Researcher: How can a nanobody grip a surface where greasy helical side chains lie among charged residues and exposed loop backbone? That is the problem posed by this Sel1 repeat protein from Jonquetella.

The target sequence is: MYELGIGVPKDRTKAAELCVKSAEGNDSDAQIHLSVMYYSGDGVPQDMTRTYYWACRALLAGNKKADNLKKRAEERLEAETVGVLASQAQEDHRLAQAQTR

The starting nanobody is: QVQLVESGGGLVQPGGSLRLSCAASGFDFWAFTMSWVRQAPGEGFEWVSSITAFGTTYDGDSAKGRFTTSRDDAKNTLYLQMSNLQPEDTGVYYCATVRVGGDTMTFDSWGQGTQVTVSS

Predicted complex (target, then binder):
């Protein structure tokens, strides 16, 4: 609505990159962090696909706070897409878990 | 509809303290980075501080060491605790939602502001 170019906190995009590595390794706090960033478009372009995926990963890793994010993203996605993302998140969670044990 | 309502401003002597509040409604406050922005009479807007959805704060030069930004997601409320106030801190303080894209901050929604006046 109102855009104002003011001095910018640096490295917000770099922070997202570092968070991805932790999230891929099943750090549930990193996973919910990414989901929120994609939901609000903070540091990255808004993306409901990635919001849903990382919310699913966070829930599988035990972070129940991600339930609201999952539901919000699901409301904006097609049912077929939701199914694909949920299956991918489940597979990736299992793979990351196997690598730690 | 996004609504942001600032309060807590007033007249205070130099060296004094104030706590500003911003009541938010109409959006998922818990998921958004929030900012305080101020405007002195006849001046442009100055970014004061921001706080992410996870509680991480970023302070502008005017805020460092004197102001503390916090949020209470259960109450949909943003706070600014100001201390050691000086006459140059006089202005209207606004609460805003913010998006960061590349090297700019975009302030999407704004409150009406609350007046802070620091005078002997």
């Amino acid at each position: 609505m109102y855009e104002l170019g003011i001095g910018v906190p640096k490295d917000r995009t770099k922070a997202a990159e570092l968070c991805v590595k932790s999230a891929e390794g099943n750090d549930s706090d990193a996973q919910i962090h990414l989901s929120v960033m994609y939901y609000s478009g903070d540091g990255v372009p808004q993306d409901m696909t990635r919001t849903y995926y990382w919310a699913c990963r966070a829930l599988l890793a035990g972070n129940k706070k991600a339930d609201n994010l999952k539901k919000r993203a699901e409301e904006r996605l097609e049912a077929e897409t939701v199914g694909v993302l949920a299956s991918q998140a489940q597979e990736d969670h299992r793979l990351a878990q196997a690598q730690t044990r | 509809q996004v609504q942001l309502v600032e309060s807590g401003g007033g007249l205070v002597q130099p060296g004094g303290s104030l706590r500003l509040s911003c009541a938010a409604s109409g959006f998922d406050f818990w998921a958004f980075t929030m900012s305080w922005v101020r405007q002195a009479p006849g001046e442009g807007f100055e970014w004061v501080s921001s706080i992410t959805a996870f509680g991480t704060t970023y302070d502008g030069d005017s805020a460092k060491g004197r102001f503390t930004t916090s949020r209470d997601d259960a109450k949909n409320t943003l706070y600014l605790q100001m201390s050691n106030l000086q006459p140059e801190d006089t202005g209207v303080y606004y609460c805003a939602t913010v998006r960061v894209g590349g090297d700019t901050m975009t302030f999407d929604s704004w409150g009406q502001g609350t007046q802070v006046t620091v005078s002997s």

Modeller: Every structure and binding outcome here is computed, not measured. Numbering runs sequentially along each chain, rather than by an antibody scheme. Edits are always to the binder, and each candidate builds on the best design so far.

Researcher: In CDR1, Phe32 rests against target Ser40. What does F32D do?

Modeller: Predicted binding is reduced, with no reliable pose. Aspartate probably cannot replace the ring's broad contact, and its charge is costly to bury.

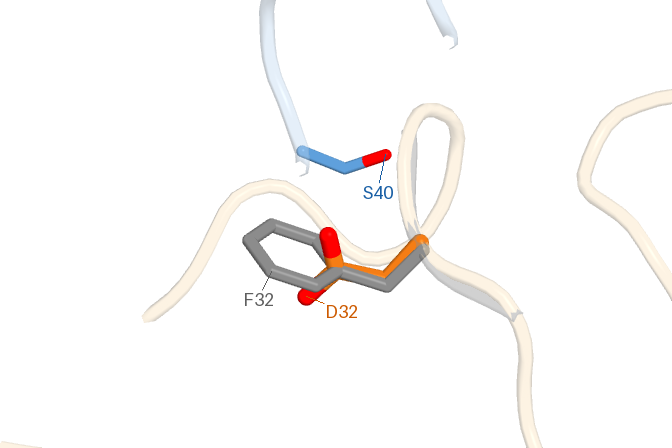
F32D overlaid on the earlier pose beside target Ser40, with the old side chain gray, the new one orange and target residues blue. The close-ups each come from a single predicted structure, whose polar contacts are dashed; only those that persist from model to model count as bonds in the text.

Researcher: Nearby, Trp30 lies against target Asn68 and Leu69. And W30D?

Modeller: Predicted affinity decreases, and the placement becomes uncertain. A small carboxylate is presumably poor cover for a leucine.

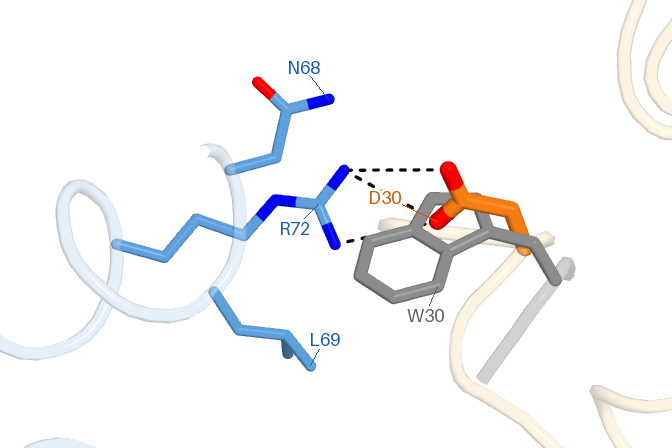
W30D with target Asn68, Leu69 and Arg72.

Researcher: Gly101 in CDR3 has no steady partner. What about G101Y?

Modeller: Predicted binding is essentially unchanged, so glycine stays. The tyrosine meets target Pro45 and other CDR3 residues reach target Met1 and Glu3, but binder Phe107 leaves target Ile6. Gains and losses may cancel.

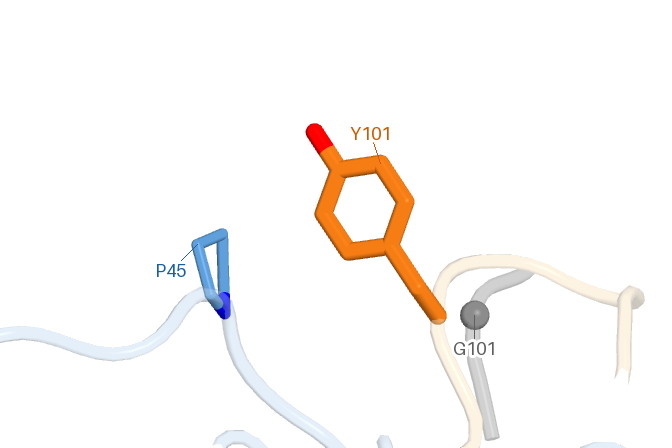
G101Y with target Pro45.

Researcher: Phe54 in CDR2 sits on the target helix at His33 and Val36. How does F54Y fare?

Modeller: The modelled interface deteriorates. No dependable pose emerges, so contacts cannot explain why an added hydroxyl hurts this design.

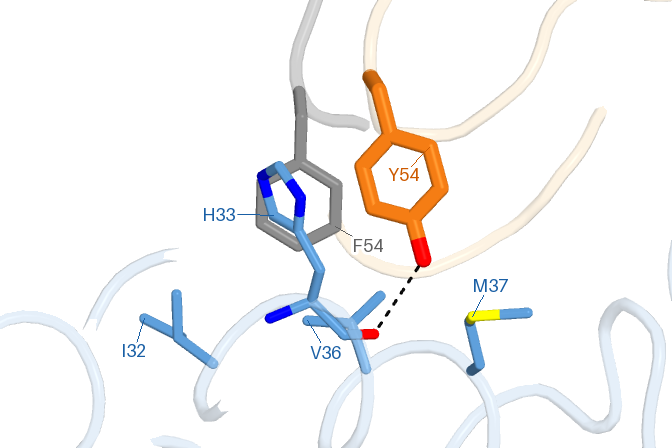
F54Y with target Ile32, His33, Val36 and Met37.

Researcher: And F54V, against those same residues?

Modeller: Predicted binding is reduced, without a clear docking position. Valine may be too short to span both.

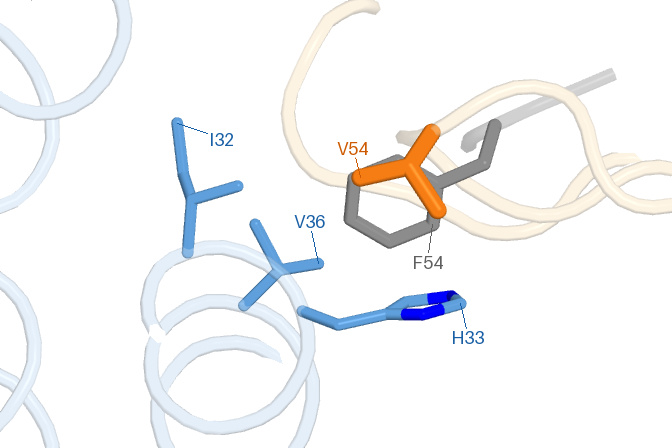
F54V with target Ile32, His33 and Val36.

Researcher: Thr33 in CDR1 hydrogen-bonds to target Asp42, while Tyr58 in CDR2 touches target Pro9 and Arg12. What about T33Y+Y58L?

Modeller: Predicted affinity decreases and the pose is unresolved. Crowding at 33 or losing the ring at 58 could be responsible.

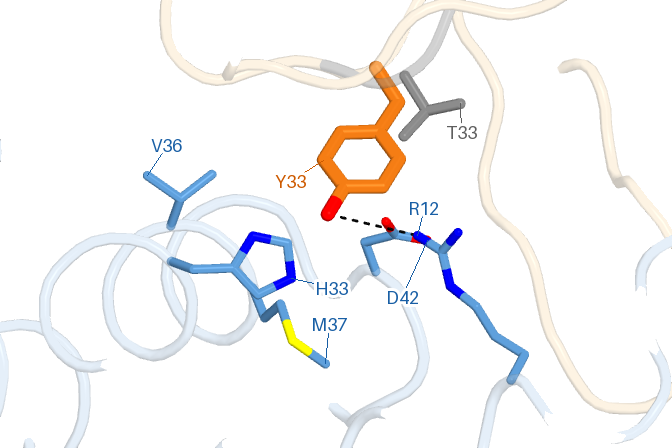
T33Y with target Arg12, His33, Val36, Met37 and Asp42.

Researcher: Ala31 in CDR1 touches target Tyr39, and its backbone bonds to target Ser40. Val100 in CDR3 contacts target Val8 and Arg12, pairing backbones with Gly43. What follows from A31P+V100G?

Modeller: The modelled interface deteriorates, leaving no trustworthy pose. Proline restricts the backbone, while glycine loosens it and removes a side chain; either might disturb those bonds.

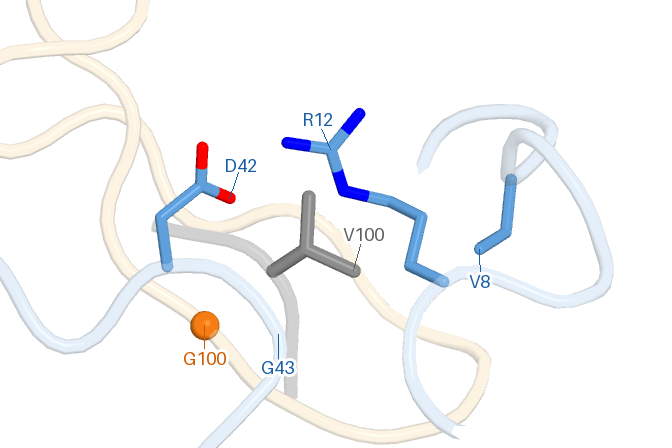
V100G overlaid on the earlier pose, with target Val8, Arg12, Asp42 and Gly43.

Researcher: Back to Phe54, on target His33 and Val36. What does F54L give?

Modeller: Reduced predicted binding, and no settled placement. Leucine is greasy too, so the ring's flat shape may matter.

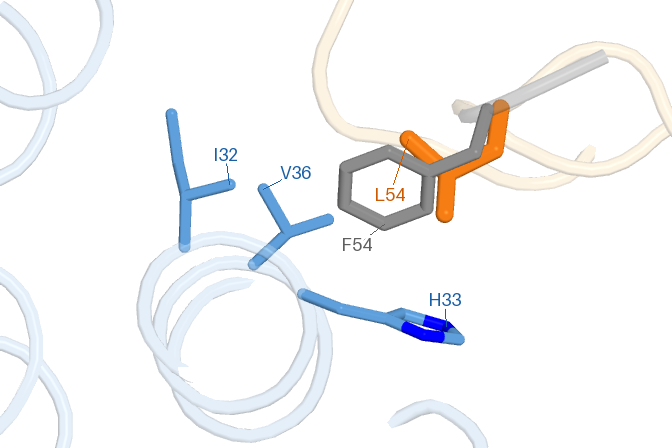
F54L with target Ile32, His33 and Val36.

Researcher: Its neighbour Ala53 only grazes target Val36. And A53L?

Modeller: Predicted affinity decreases, with the docking left uncertain. There may be no room for a larger side chain.

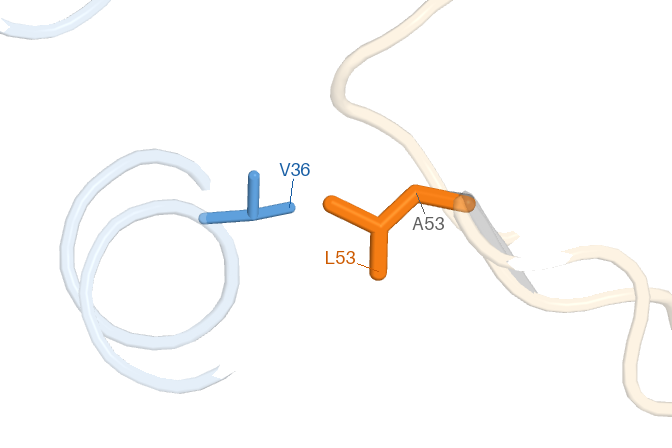
A53L overlaid on the earlier pose, with target Val36.

Researcher: Met105 in CDR3 leans on target Ile6. What happens with M105R?

Modeller: Predicted binding is reduced, and no convincing complex forms. A charge probably suits this nonpolar stretch poorly. The starting sequence remains the best design so far.

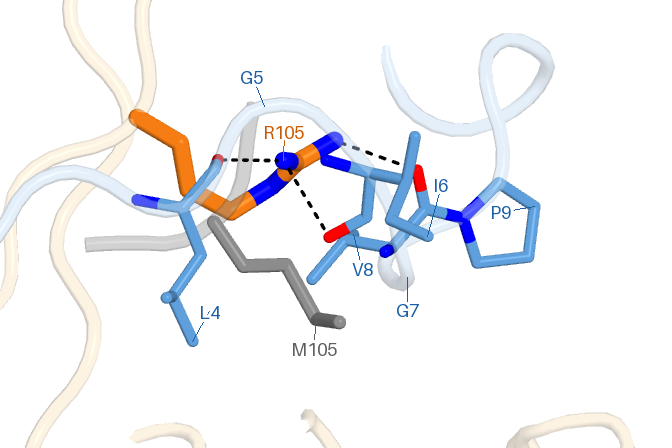
M105R with target Leu4, Ile6, Val8 and Pro9.

Researcher: Val100 contacts target Val8, Arg12 and Gly43, while Gly101 has no steady contact. What about V100T+G101Y?

Modeller: The modelled interface improves, and both edits carry forward. Thr100 keeps the target Arg12 and Gly43 contacts and adds a backbone hydrogen bond to Asp42. Tyr101 covers target Val44 and Pro45, and binder Arg99 reaches target Gly41, although contacts with target Ile6 and Ala31's bond to target Ser40 disappear. Since G101Y alone made no difference, threonine or the pairing likely seats CDR3 better against the target loop.

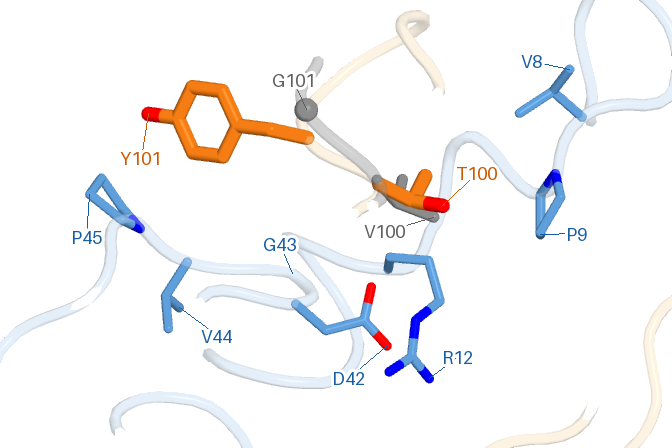
V100T+G101Y with target Arg12, Asp42, Gly43, Val44 and Pro45.

Researcher: Phe54 still rests on target His33 and Val36. What does F54Y do in this background?

Modeller: Predicted affinity increases greatly, and the edit is kept. Tyrosine touches the same pair. Binder Ala31 regains its bond to target Ser40, and binder Trp47 and Thr52 meet target Val8 and Arg12 respectively. Some contacts go, including hydrogen bonds to target Asp42. The same edit hurt earlier, so its effect apparently depends on CDR3, though the local contacts don't show why.

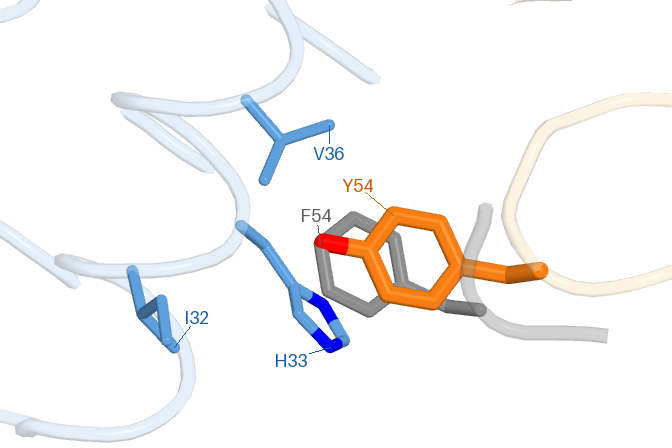
F54Y with target Ile32, His33 and Val36.

Researcher: Tyr54 now covers target His33 and Val36, and Arg99 in CDR3 touches target Gly41 and Gln46. And Y54Q+R99G?

Modeller: Predicted binding is sharply reduced, with no credible pose. Both edits give up contact surface, and their effects cannot be separated.

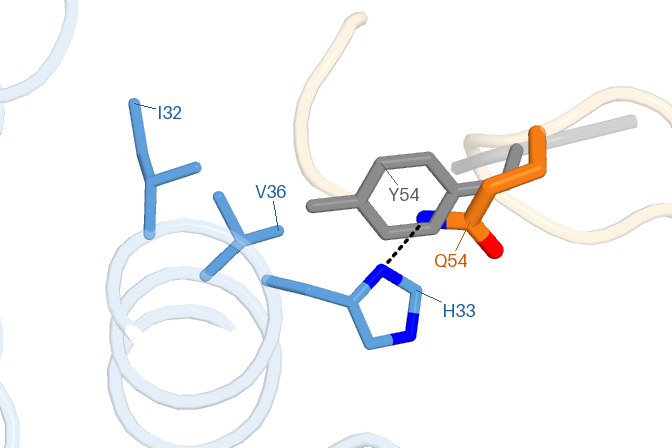
Y54Q with target Ile32, His33 and Val36.

Researcher: Thr33 now just brushes target Asp42. What about T33V?

Modeller: Predicted binding is improved, so valine joins the best design so far. It packs against Asp42, while binder Thr100 loses a hydrogen bond to that residue. With the hydroxyl at 33 no longer bonding to the aspartate, a similarly sized methyl may fit more comfortably.

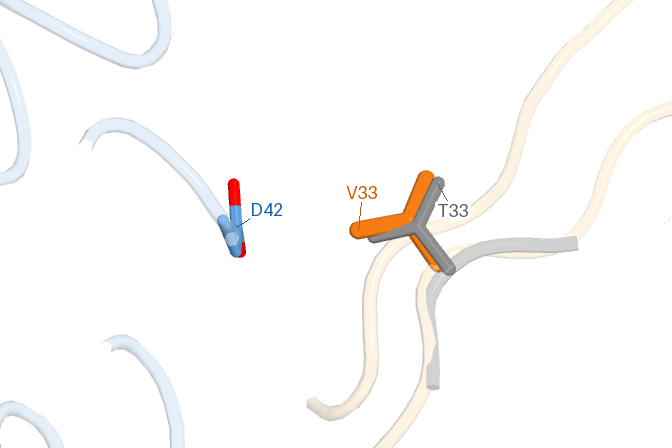
T33V with target Asp42.

Researcher: Phe32 touches target Ser40. Thr100 lies against target Pro9 and Arg12 and bonds to the backbone of Gly41 and Gly43. How does F32V+T100S fare?

Modeller: The modelled interface deteriorates badly, and the binder has no assured position. Losing the ring at 32 is a plausible cause, given F32D, but this candidate doesn't isolate it.

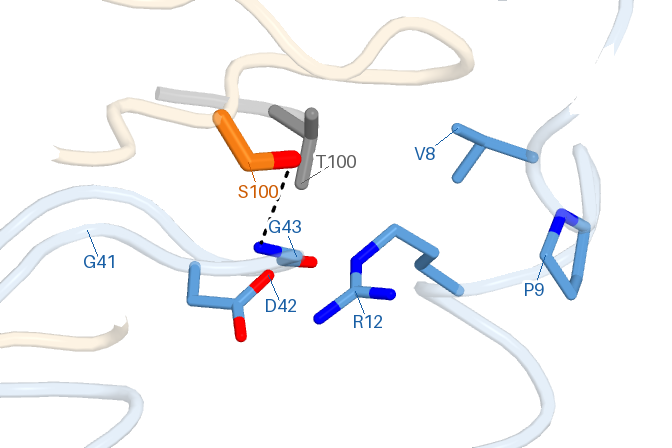
T100S with target Pro9, Arg12, Gly41 and Gly43.

Researcher: Tyr58 now packs against target Val8, Asp11 and Arg12, hydrogen-bonding to the last two. And Y58W?

Modeller: Predicted affinity decreases. Tryptophan keeps the Val8 and Arg12 packing but loses the hydrogen bonds. New CDR3 contacts with target Met1, Glu3 and Leu4 don't compensate, suggesting that the tyrosine hydroxyl matters.

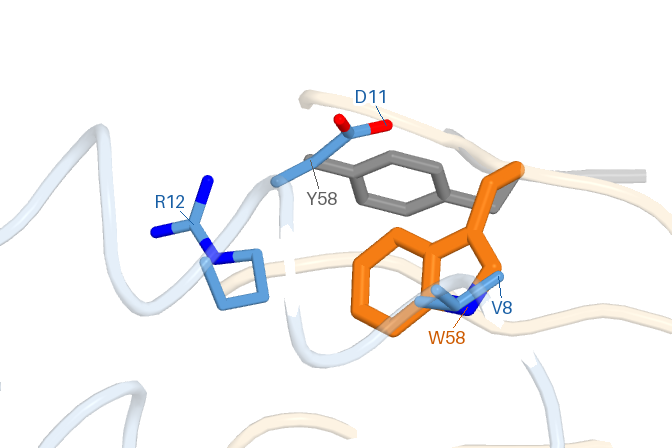
Y58W with target Val8, Asp11 and Arg12.

Researcher: Tyr54 sits on target His33 and Val36, and Thr100 on target Pro9, Arg12 and the glycine loop. What about Y54F+T100S?

Modeller: Predicted binding is about unchanged, and neither edit is adopted. Phenylalanine keeps both partners and adds target Met37. Serine retains Pro9 and the backbone pairing, but loses Arg12 and the side-chain bond to Gly43. The edits may offset each other; at least in this combination, the hydroxyl at 54 is dispensable.

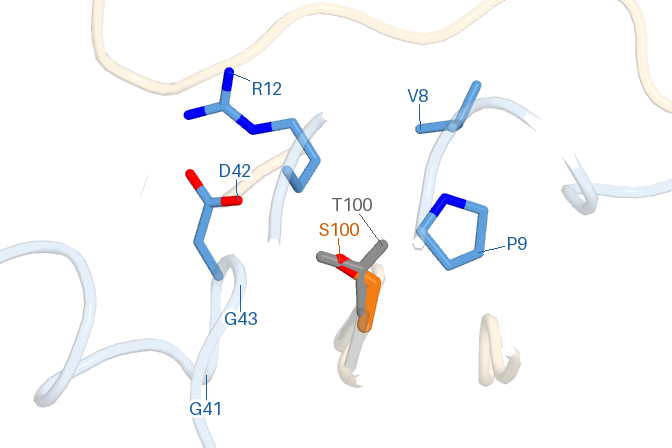
T100S with target Pro9, Arg12, Gly41 and Gly43.

Researcher: What does Y58R do in place of the tyrosine contacting target Val8, Asp11 and Arg12?

Modeller: Predicted affinity decreases steeply. Arginine forms a salt bridge with Asp11, but the ring's packing is gone, and framework Trp47 leaves target Leu4. Repulsion from target Arg12 may add to the cost.

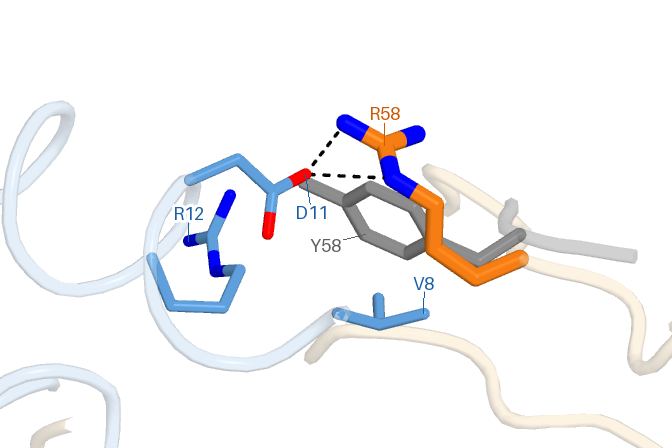
Y58R with target Val8, Asp11 and Arg12.

Researcher: Asp28 in CDR1 hydrogen-bonds to target Tyr39 and forms a salt bridge with Arg72, while Val33 touches target Asp42. And D28N+V33W?

Modeller: Predicted binding is greatly reduced, with no well-defined pose. Asparagine removes the charge and tryptophan may crowd the target loop; either could explain it.

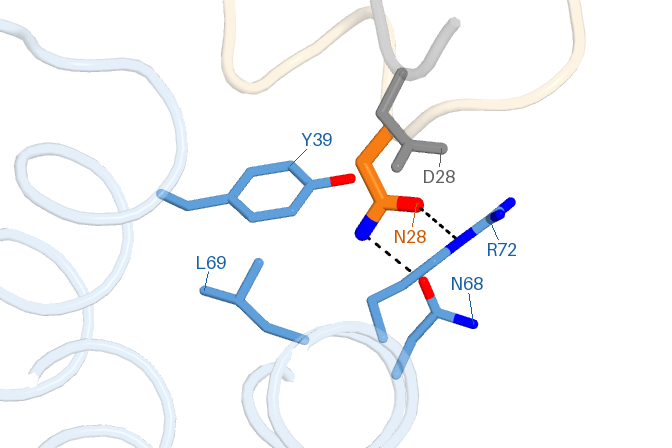
D28N with target Tyr39, Asn68, Leu69 and Arg72.

Researcher: Which design is best overall?

Modeller: The one carrying T33V+F54Y+V100T+G101Y. Its interface is confidently modelled, and predicted binding is greatly improved over the start.

Its sequence is: QVQLVESGGGLVQPGGSLRLSCAASGFDFWAFVMSWVRQAPGEGFEWVSSITAYGTTYDGDSAKGRFTTSRDDAKNTLYLQMSNLQPEDTGVYYCATVRTYGDTMTFDSWGQGTQVTVSS

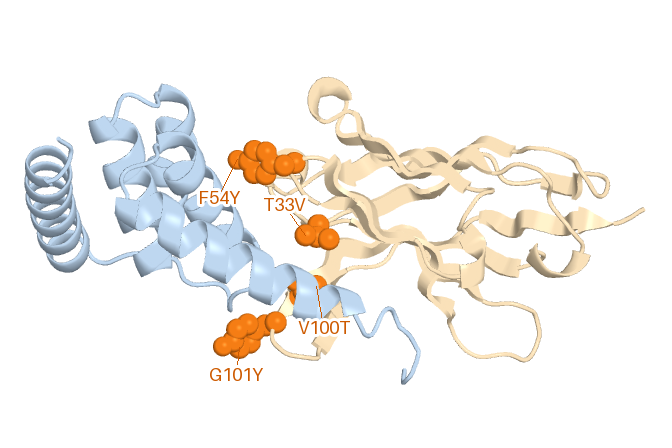
The final complex, with the target pale blue, the binder pale orange and side chains differing from the start as orange spheres.

Researcher: So what does this target want from a binder?

Modeller: The predictions favor aromatic cover: Trp30 on target Val36 and Leu69, Phe32 on target Ser40, and a ring at 54 on target His33 and Val36, with tyrosine preferred once CDR3 carries Thr100 and Tyr101. At 58 they favor tyrosine, which both packs and hydrogen-bonds at target Asp11 and Arg12.

Along the target loop, they favor compact Val33 beside Asp42, and Thr100 pairing with the backbone of Gly41 and Gly43, accompanied by Tyr101 over Val44 and Pro45. Binder Asp28 supplies a salt bridge to target Arg72, though its contribution is never isolated, and Trp47, Met105 and Phe107 cover the nonpolar patch around target Leu4.

They disfavor charges replacing the packing residues at 30, 32, 58 and 105, aliphatic side chains at 54, and extra bulk at 53 and possibly 33. They also favor judging each edit in context, since one substitution can harm one design and help another.